The target is cytosolic fructose-1,6-bisphosphatase from Stramenopiles.

Target sequence: MATERNADLSVLFSSIELACKVIASSVRRAGLTGLYGLDGSENATGDQVKKLDVLANDVFINALKFSTKIEVMVSEEEVEPVCVENDSSGTKYCIAFDPLDGLSNIDCNVSTGTIFGIYHREAAQPGGFKDILQPGRDLVAAGYCMYGSSTQLVLTWGKGVHCFTLDPTIGAFILSHKDMRIPENPKTIYSCNEGNYAHWDKASKAFVDECKNKPTPYNARYVGSMVSDIHRTILYGGIYLYPGSDKSKDGKLRLLYEGNPMSFIMEQAGGASTTGTERVLDLCPTHIHQRSPIFLGCKRDVQRVIELYKQHGQN

Starting minibinder: MTFKELKEKAEKSPNGFTLLHFVIVEFRDDEPEEGDKVYKEVKEFLKKQHDYFVKKFGLDEETQKEIRN

Co-folded model of the target and the binder:
Amino acid sequence: MATERNADLSVLFSSIELACKVIASSVRRAGLTGLYGLDGSENATGDQVKKLDVLANDVFINALKFSTKIEVMVSEEEVEPVCVENDSSGTKYCIAFDPLDGLSNIDCNVSTGTIFGIYHREAAQPGGFKDILQPGRDLVAAGYCMYGSSTQLVLTWGKGVHCFTLDPTIGAFILSHKDMRIPENPKTIYSCNEGNYAHWDKASKAFVDECKNKPTPYNARYVGSMVSDIHRTILYGGIYLYPGSDKSKDGKLRLLYEGNPMSFIMEQAGGASTTGTERVLDLCPTHIHQRSPIFLGCKRDVQRVIELYKQHGQN
Amino acid sequence: MTFKELKEKAEKSPNGFTLLHFVIVEFRDDEPEEGDKVYKEVKEFLKKQHDYFVKKFGLDEETQKEIRN
């Protein structure tokens, strides 16, 4: 029944919200580790001190288990899927998530984030982790939480993209931007790690070369925080890219818990996402940790990448 | 605040709602009394979950203030 399904999603989103608030508190205090926090220890021996990525993963898994709505979990921090059987009635889901993306940014105080994608669990087959190996176009919901100067949770369930800002004084995410979309006149910004340029294929090099050599060149913006660079791309337009290279043909980004959630959000915001040769959301995943080249942003720029791949091939 | 009052407020100015309020408004556009029921049920569930988390993770009082809803 639609009412029961909506209650199930409301429980699930609220459980994710709780996890993100706990993670946000821990990230905010990262420079004070050992004085306060979620590690449960104050002593100098460090017996209970967990690294932030381990803690974030534990927080997320426990919130999702307690929700009773998730039966299959894939985490960036877990080699194997986590499968949970529940006797509760109602709609069941699978979730793929990266509980703390950009951990290396903690030491230099650059934003980190949580990224997640949620699928309906179609079959009532016990223990079947393959139920999560769905194309991204079948996502029921996706989101990210950006742990920056403000903590912002961006969420979609297929009816627009909505941004909530954490007010820690009341312990709540507050809607700050309903129906967030790429502007009709998107800015000309490209975003990538150009340190890898020499290793890119011809199409990726050509795209970035074009951005630089236009009569009015694109601006380069690359914070090195996936959630931050993509959040800006939704707000201003432009393109974010992590191409394949001669050292890593499938690139760096993980399909299930980075590429697909962000591509779904981008398309819901009026943008597009490609591998260069395929729509990202049409990829059929065969492995839970598989990688994919990703080019996402406003339709203008993504379409140009597609054209260049037709001209140059994948090398 | 009732679901009907939330919908009327959201139609004028949707910014400022909590996540749970907004999700319910967007999911419950056809049944005002059902929205109030779902909100109450989810809030009761969340209280149990928060209590569990405080114990499970040993959350200090400062963290508890930051997540209380």

Every structure here is computed, and every statement about binding is inferred from those models, with nothing measured.

The first mutant is K65R, in the binder's fourth helix, where the lysine only grazes the target's P168, I170 and G171. Predicted binding is essentially unchanged, and the starting design stays. The arginine keeps the same charge and the same faint contacts, so the target probably has little to tell the two apart by.

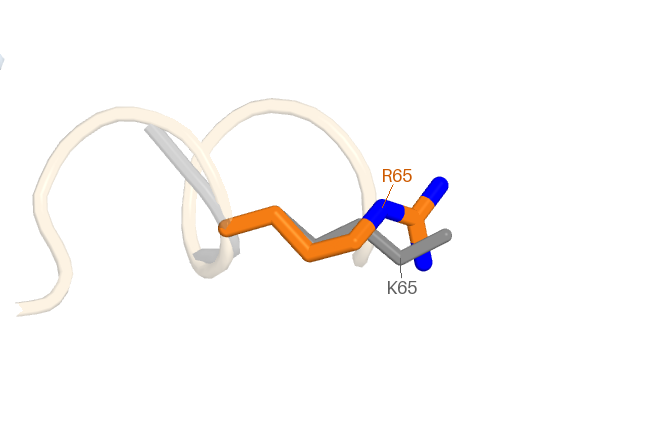
K65R, with no target residue near enough to draw; in the close-ups, old side chains are gray, new ones orange and target residues blue. Only one of the repeated predictions is pictured each time, with dashes for its possible hydrogen bonds; the text counts only contacts that most of the models share.

T18I/I67S edits a loop and the fourth helix. The binder's T18 brushes the target's F164, A172, F173 and I174, while I67 rests against the target's L18, K21 and V22 and makes a backbone hydrogen bond to K21. The result is a large predicted loss. The mutant cannot be placed on the target with confidence, so there are no new contacts to read. A small, polar serine would be a poor substitute for isoleucine on that hydrophobic patch, but T18I may share the blame.

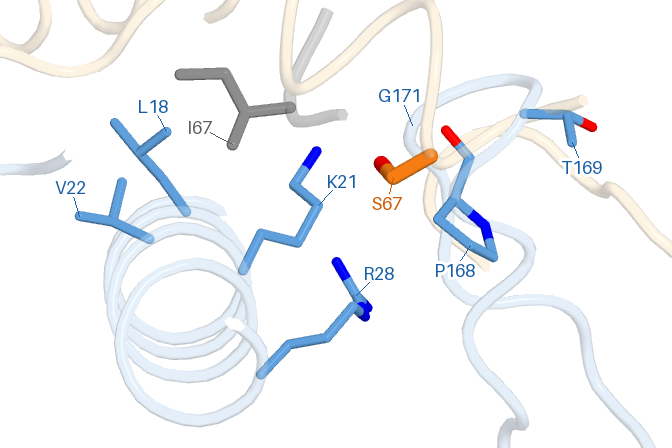
I67S, laid onto the earlier design's pose, with target residues L18, K21, V22, R28, P168, T169 and G171.

K56G removes a side chain from the third helix that only skims the target's N62. It is predicted to weaken binding. The glycine has no consistent contact with the target, though losing so faint a touch hardly explains the result. More likely, glycine's flexibility unsettles the helix that holds the binder's F53 and F57 against the target.

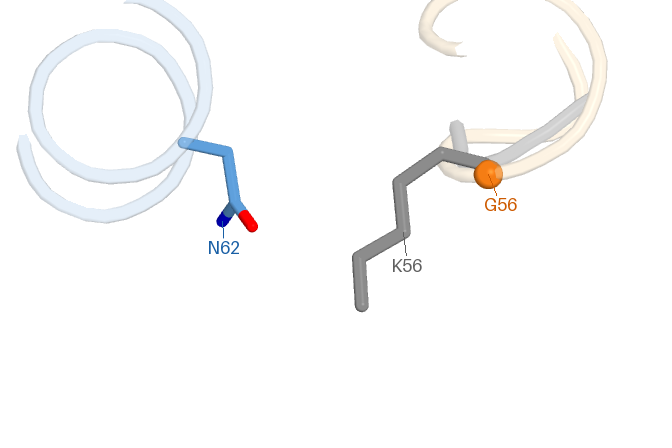
K56G beside the target's N62.

E62K/E66G replaces two glutamates in the fourth helix. E62 lies against the target's R29, and E66 forms a hydrogen bond with the target's S25 and salt bridges with its R28 and R29. This is a predicted loss. K62 finds no lasting partner, G66 makes only glancing contacts, and the binder's R68 loses its hydrogen bond to the target's T169 backbone. Stripping negative charge from beside the arginines is a plausible cause, as is another glycine in a helix, but the two edits cannot be separated.

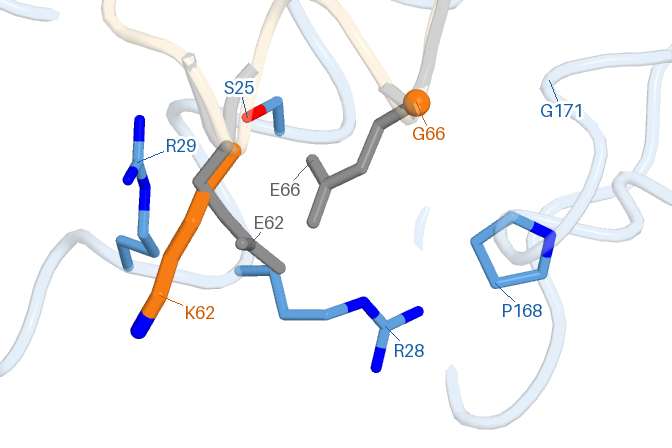
E66G and E62K with target residues S25, R28, R29, P168 and G171.

In F45L/D60H, the old phenylalanine sits in the third helix against the target's V11, F66 and S67, and the old aspartate, in the following loop, forms a salt bridge with the target's R29. Binding is predicted to weaken. L45 keeps V11 and F66 but no longer reaches S67, while H60 leaves R29 for the target's Y36. A later mutant gives up the same salt bridge with no net cost, which casts suspicion on the smaller side chain at 45 without proving it responsible.

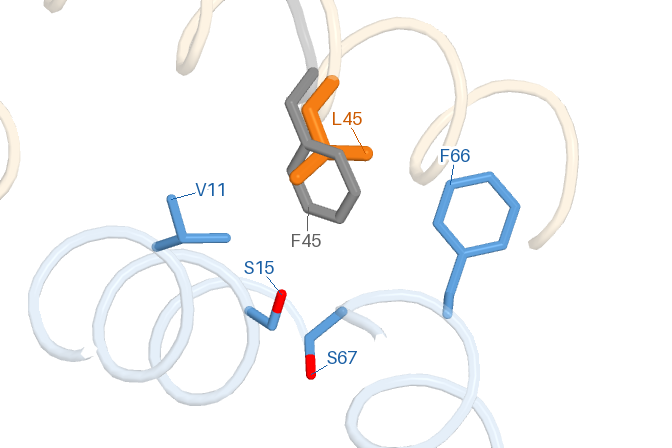
F45L with target residues V11, S15, F66 and S67.

R28F changes an arginine in the binder's second helix that leans on the target's T3 and N6. The edit brings a predicted gain, and this mutant becomes the best design so far. F28 settles against the target's N6 and A7. Elsewhere, the binder's E31 gains a hydrogen bond to the target's T3, and its R68 comes to rest on the target's I170. An aromatic ring probably covers this uncharged stretch of target helix better than a flexible, charged arginine does.

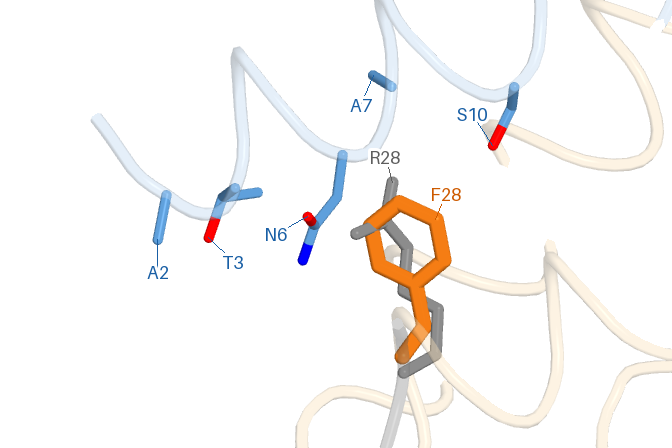
R28F with target residues A2, T3, N6, A7 and S10.

With F28 carried forward, K48R swaps a third-helix lysine that lies against the target's F66. Predicted binding holds level, and the edit is not kept. R48 lies against the same ring, which suggests that either long side chain can supply the contact.

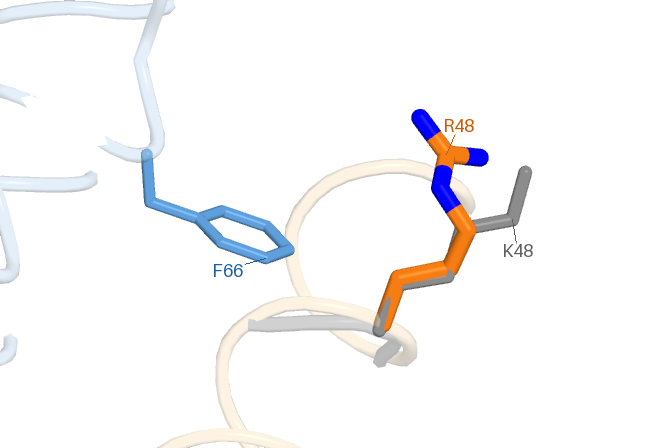
K48R beside the target's F66.

E66V/R68L puts hydrophobic residues near the binder's C terminus. In the best design so far, E66 has a hydrogen bond to the target's S25 and a salt bridge to its R28, while R68 bonds to the target's T169 backbone and touches I170. The pair gives a predicted loss. V66 rests on the target's K21, L68 merely brushes it, and the binder's N69 loses its backbone hydrogen bond to the target's G171. Both mutants that remove E66 have lost ground, which points to the value of its polar contacts, although neither tests it alone.

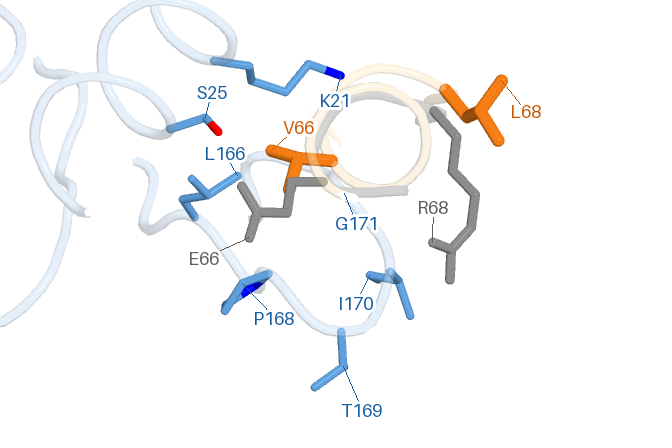
E66V and R68L with target residues K21, S25, L166, P168, T169, I170 and G171.

F28R/F57Q replaces two phenylalanines. F28 covers the target's N6 and A7, and F57, in the third helix, covers the target's L55, D58, V59 and N62. The mutant is predicted to weaken binding sharply. The restored arginine bonds to the target's T3 backbone. Q57 keeps V59 and N62, adding a hydrogen bond to the latter, but lets go of L55 and D58, and the binder's Y52 loses its own bond to N62. Undoing R28F presumably explains part of the drop, and the lost hydrophobic cover at 57 may explain the rest.

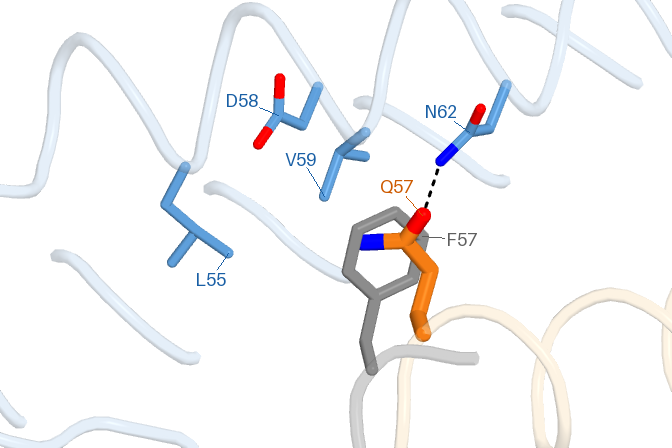
F57Q with target residues L55, D58, V59 and N62.

Next comes F17L/L46K. The binder's F17, in a loop, pairs backbone to backbone with the target's L175, and L46, in the third helix, touches the target's S14. Together the edits are predicted to strengthen binding, and both join F28 in the best design so far. L17 preserves the backbone hydrogen bond, while K46 keeps S14 and adds a salt bridge to the target's E17. That new charge pair is the likeliest reason, since lysine can lie along the surface much as leucine did and still reach the glutamate, but neither edit is tested separately.

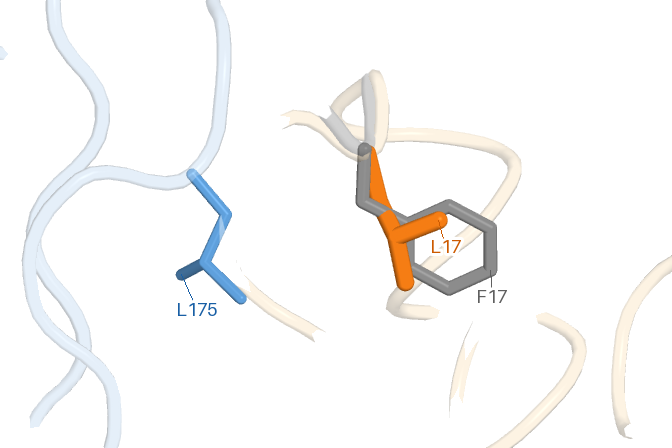
F17L beside the target's L175.

Q49L/D60Y edits two polar positions. Q49, in the third helix, sits against the target's S15, L18 and F66 and forms hydrogen bonds with S15 and the A63 backbone. D60 has its salt bridge to the target's R29. There is no clear predicted change, so neither edit is kept. L49 retains the packing without the hydrogen bonds, Y60 lies against the target's Y36 and bonds to its backbone, and the binder's E66 picks up R29. The new contacts may simply offset the lost ones.

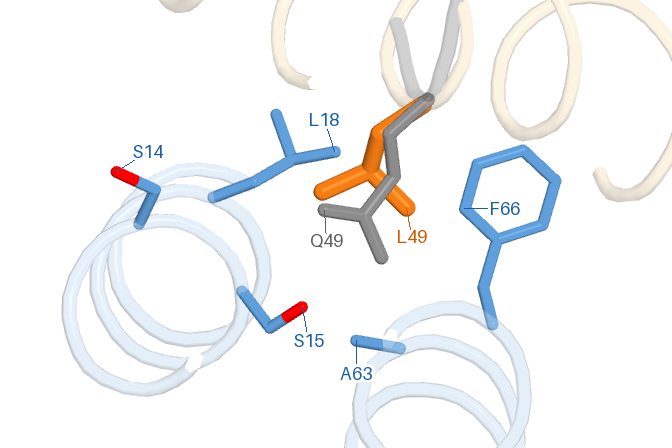
Q49L with target residues S14, S15, L18, A63 and F66.

In N15D/R68A, the binder's loop residue N15 only skirts the target's L175 through K178, while R68 holds the target's T169 backbone and touches I170. Predicted binding comes out about even, and the design stays as it was. D15 remains just as peripheral, and A68 only grazes the target's I170 and G171. The arginine's contacts therefore seem dispensable, which makes E66V the stronger suspect in the earlier E66V/R68L loss.

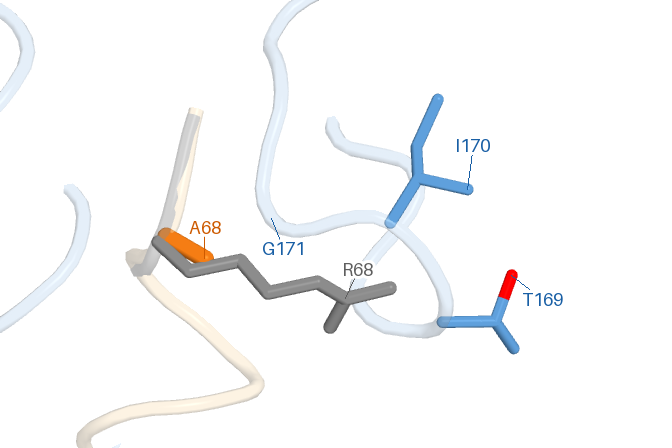
R68A with target residues T169, I170 and G171.

K56Q returns to the third-helix lysine that skims the target's N62. The edit is neutral for predicted binding and is not carried forward. Q56 makes the same light contact. Since glutamine suits a helix and also removes the charge, the earlier loss with glycine probably reflects helix stability.

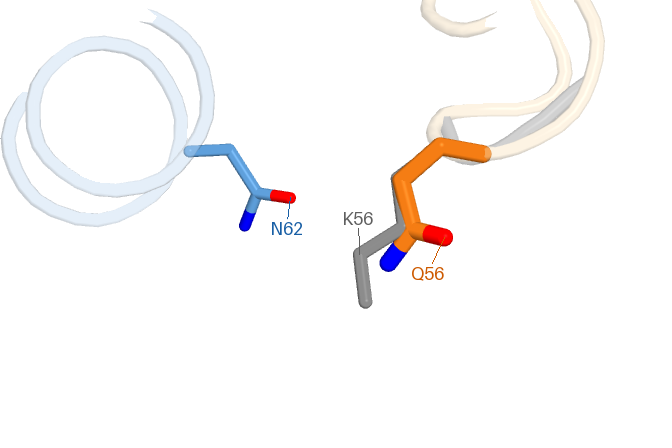
K56Q beside the target's N62.

K65Q revisits the fourth-helix lysine at the fringe of the target's P168, I170 and G171. Predicted binding stays put, as does the best design so far. Glutamine grazes the same residues as lysine and arginine did, so charge seems to matter little here.

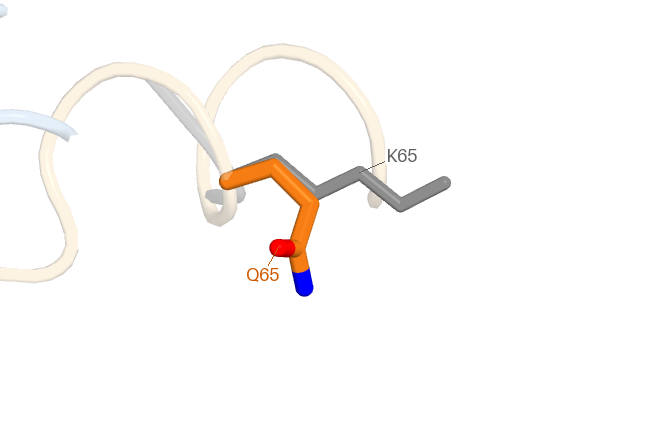
K65Q, with no target residue near enough to draw.

The best design overall carries F17L/R28F/L46K. It shows a large predicted gain over the start, and its interface is modelled with confidence.

Final sequence: MTFKELKEKAEKSPNGLTLLHFVIVEFFDDEPEEGDKVYKEVKEFKKKQHDYFVKKFGLDEETQKEIRN

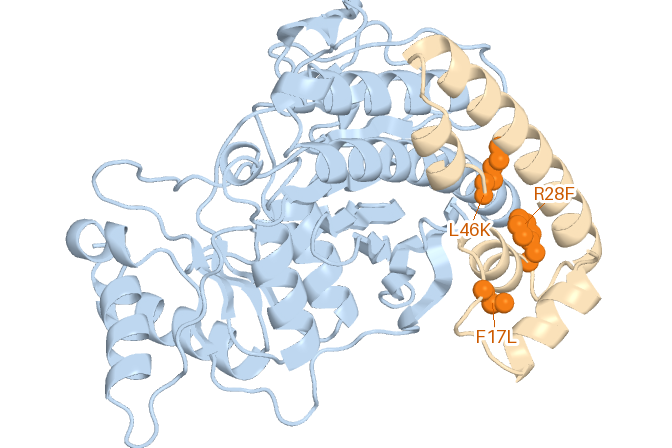
The final complex, with the target in pale blue, the binder in pale orange and the side chains that differ from the start as orange spheres.

The predictions favor a binder that covers this target's helices with large hydrophobic side chains. The clearest case is phenylalanine at 28, over the target's N6 and A7. The binder's F45, F57 and I67 also look worth keeping, though each is only changed alongside another edit. Other parts of the modelled interface go untested: the binder's F22, V23 and F27 gather around the target's W157, F53 covers the target's L18, V22 and V59, and the backbone at 16, 17 and 19 pairs with the target's L175 and F173.

Charges appear to help where they meet a partner, with lysine at 46 facing the target's E17 and glutamate at 66 facing its S25 and R28. Binder positions 15, 48, 49, 56, 60, 65 and 68 each tolerate at least one substitute. The predictions argue against glycine within the helices, smaller or polar replacements for the hydrophobic anchors, and removing the acidic residue at 66.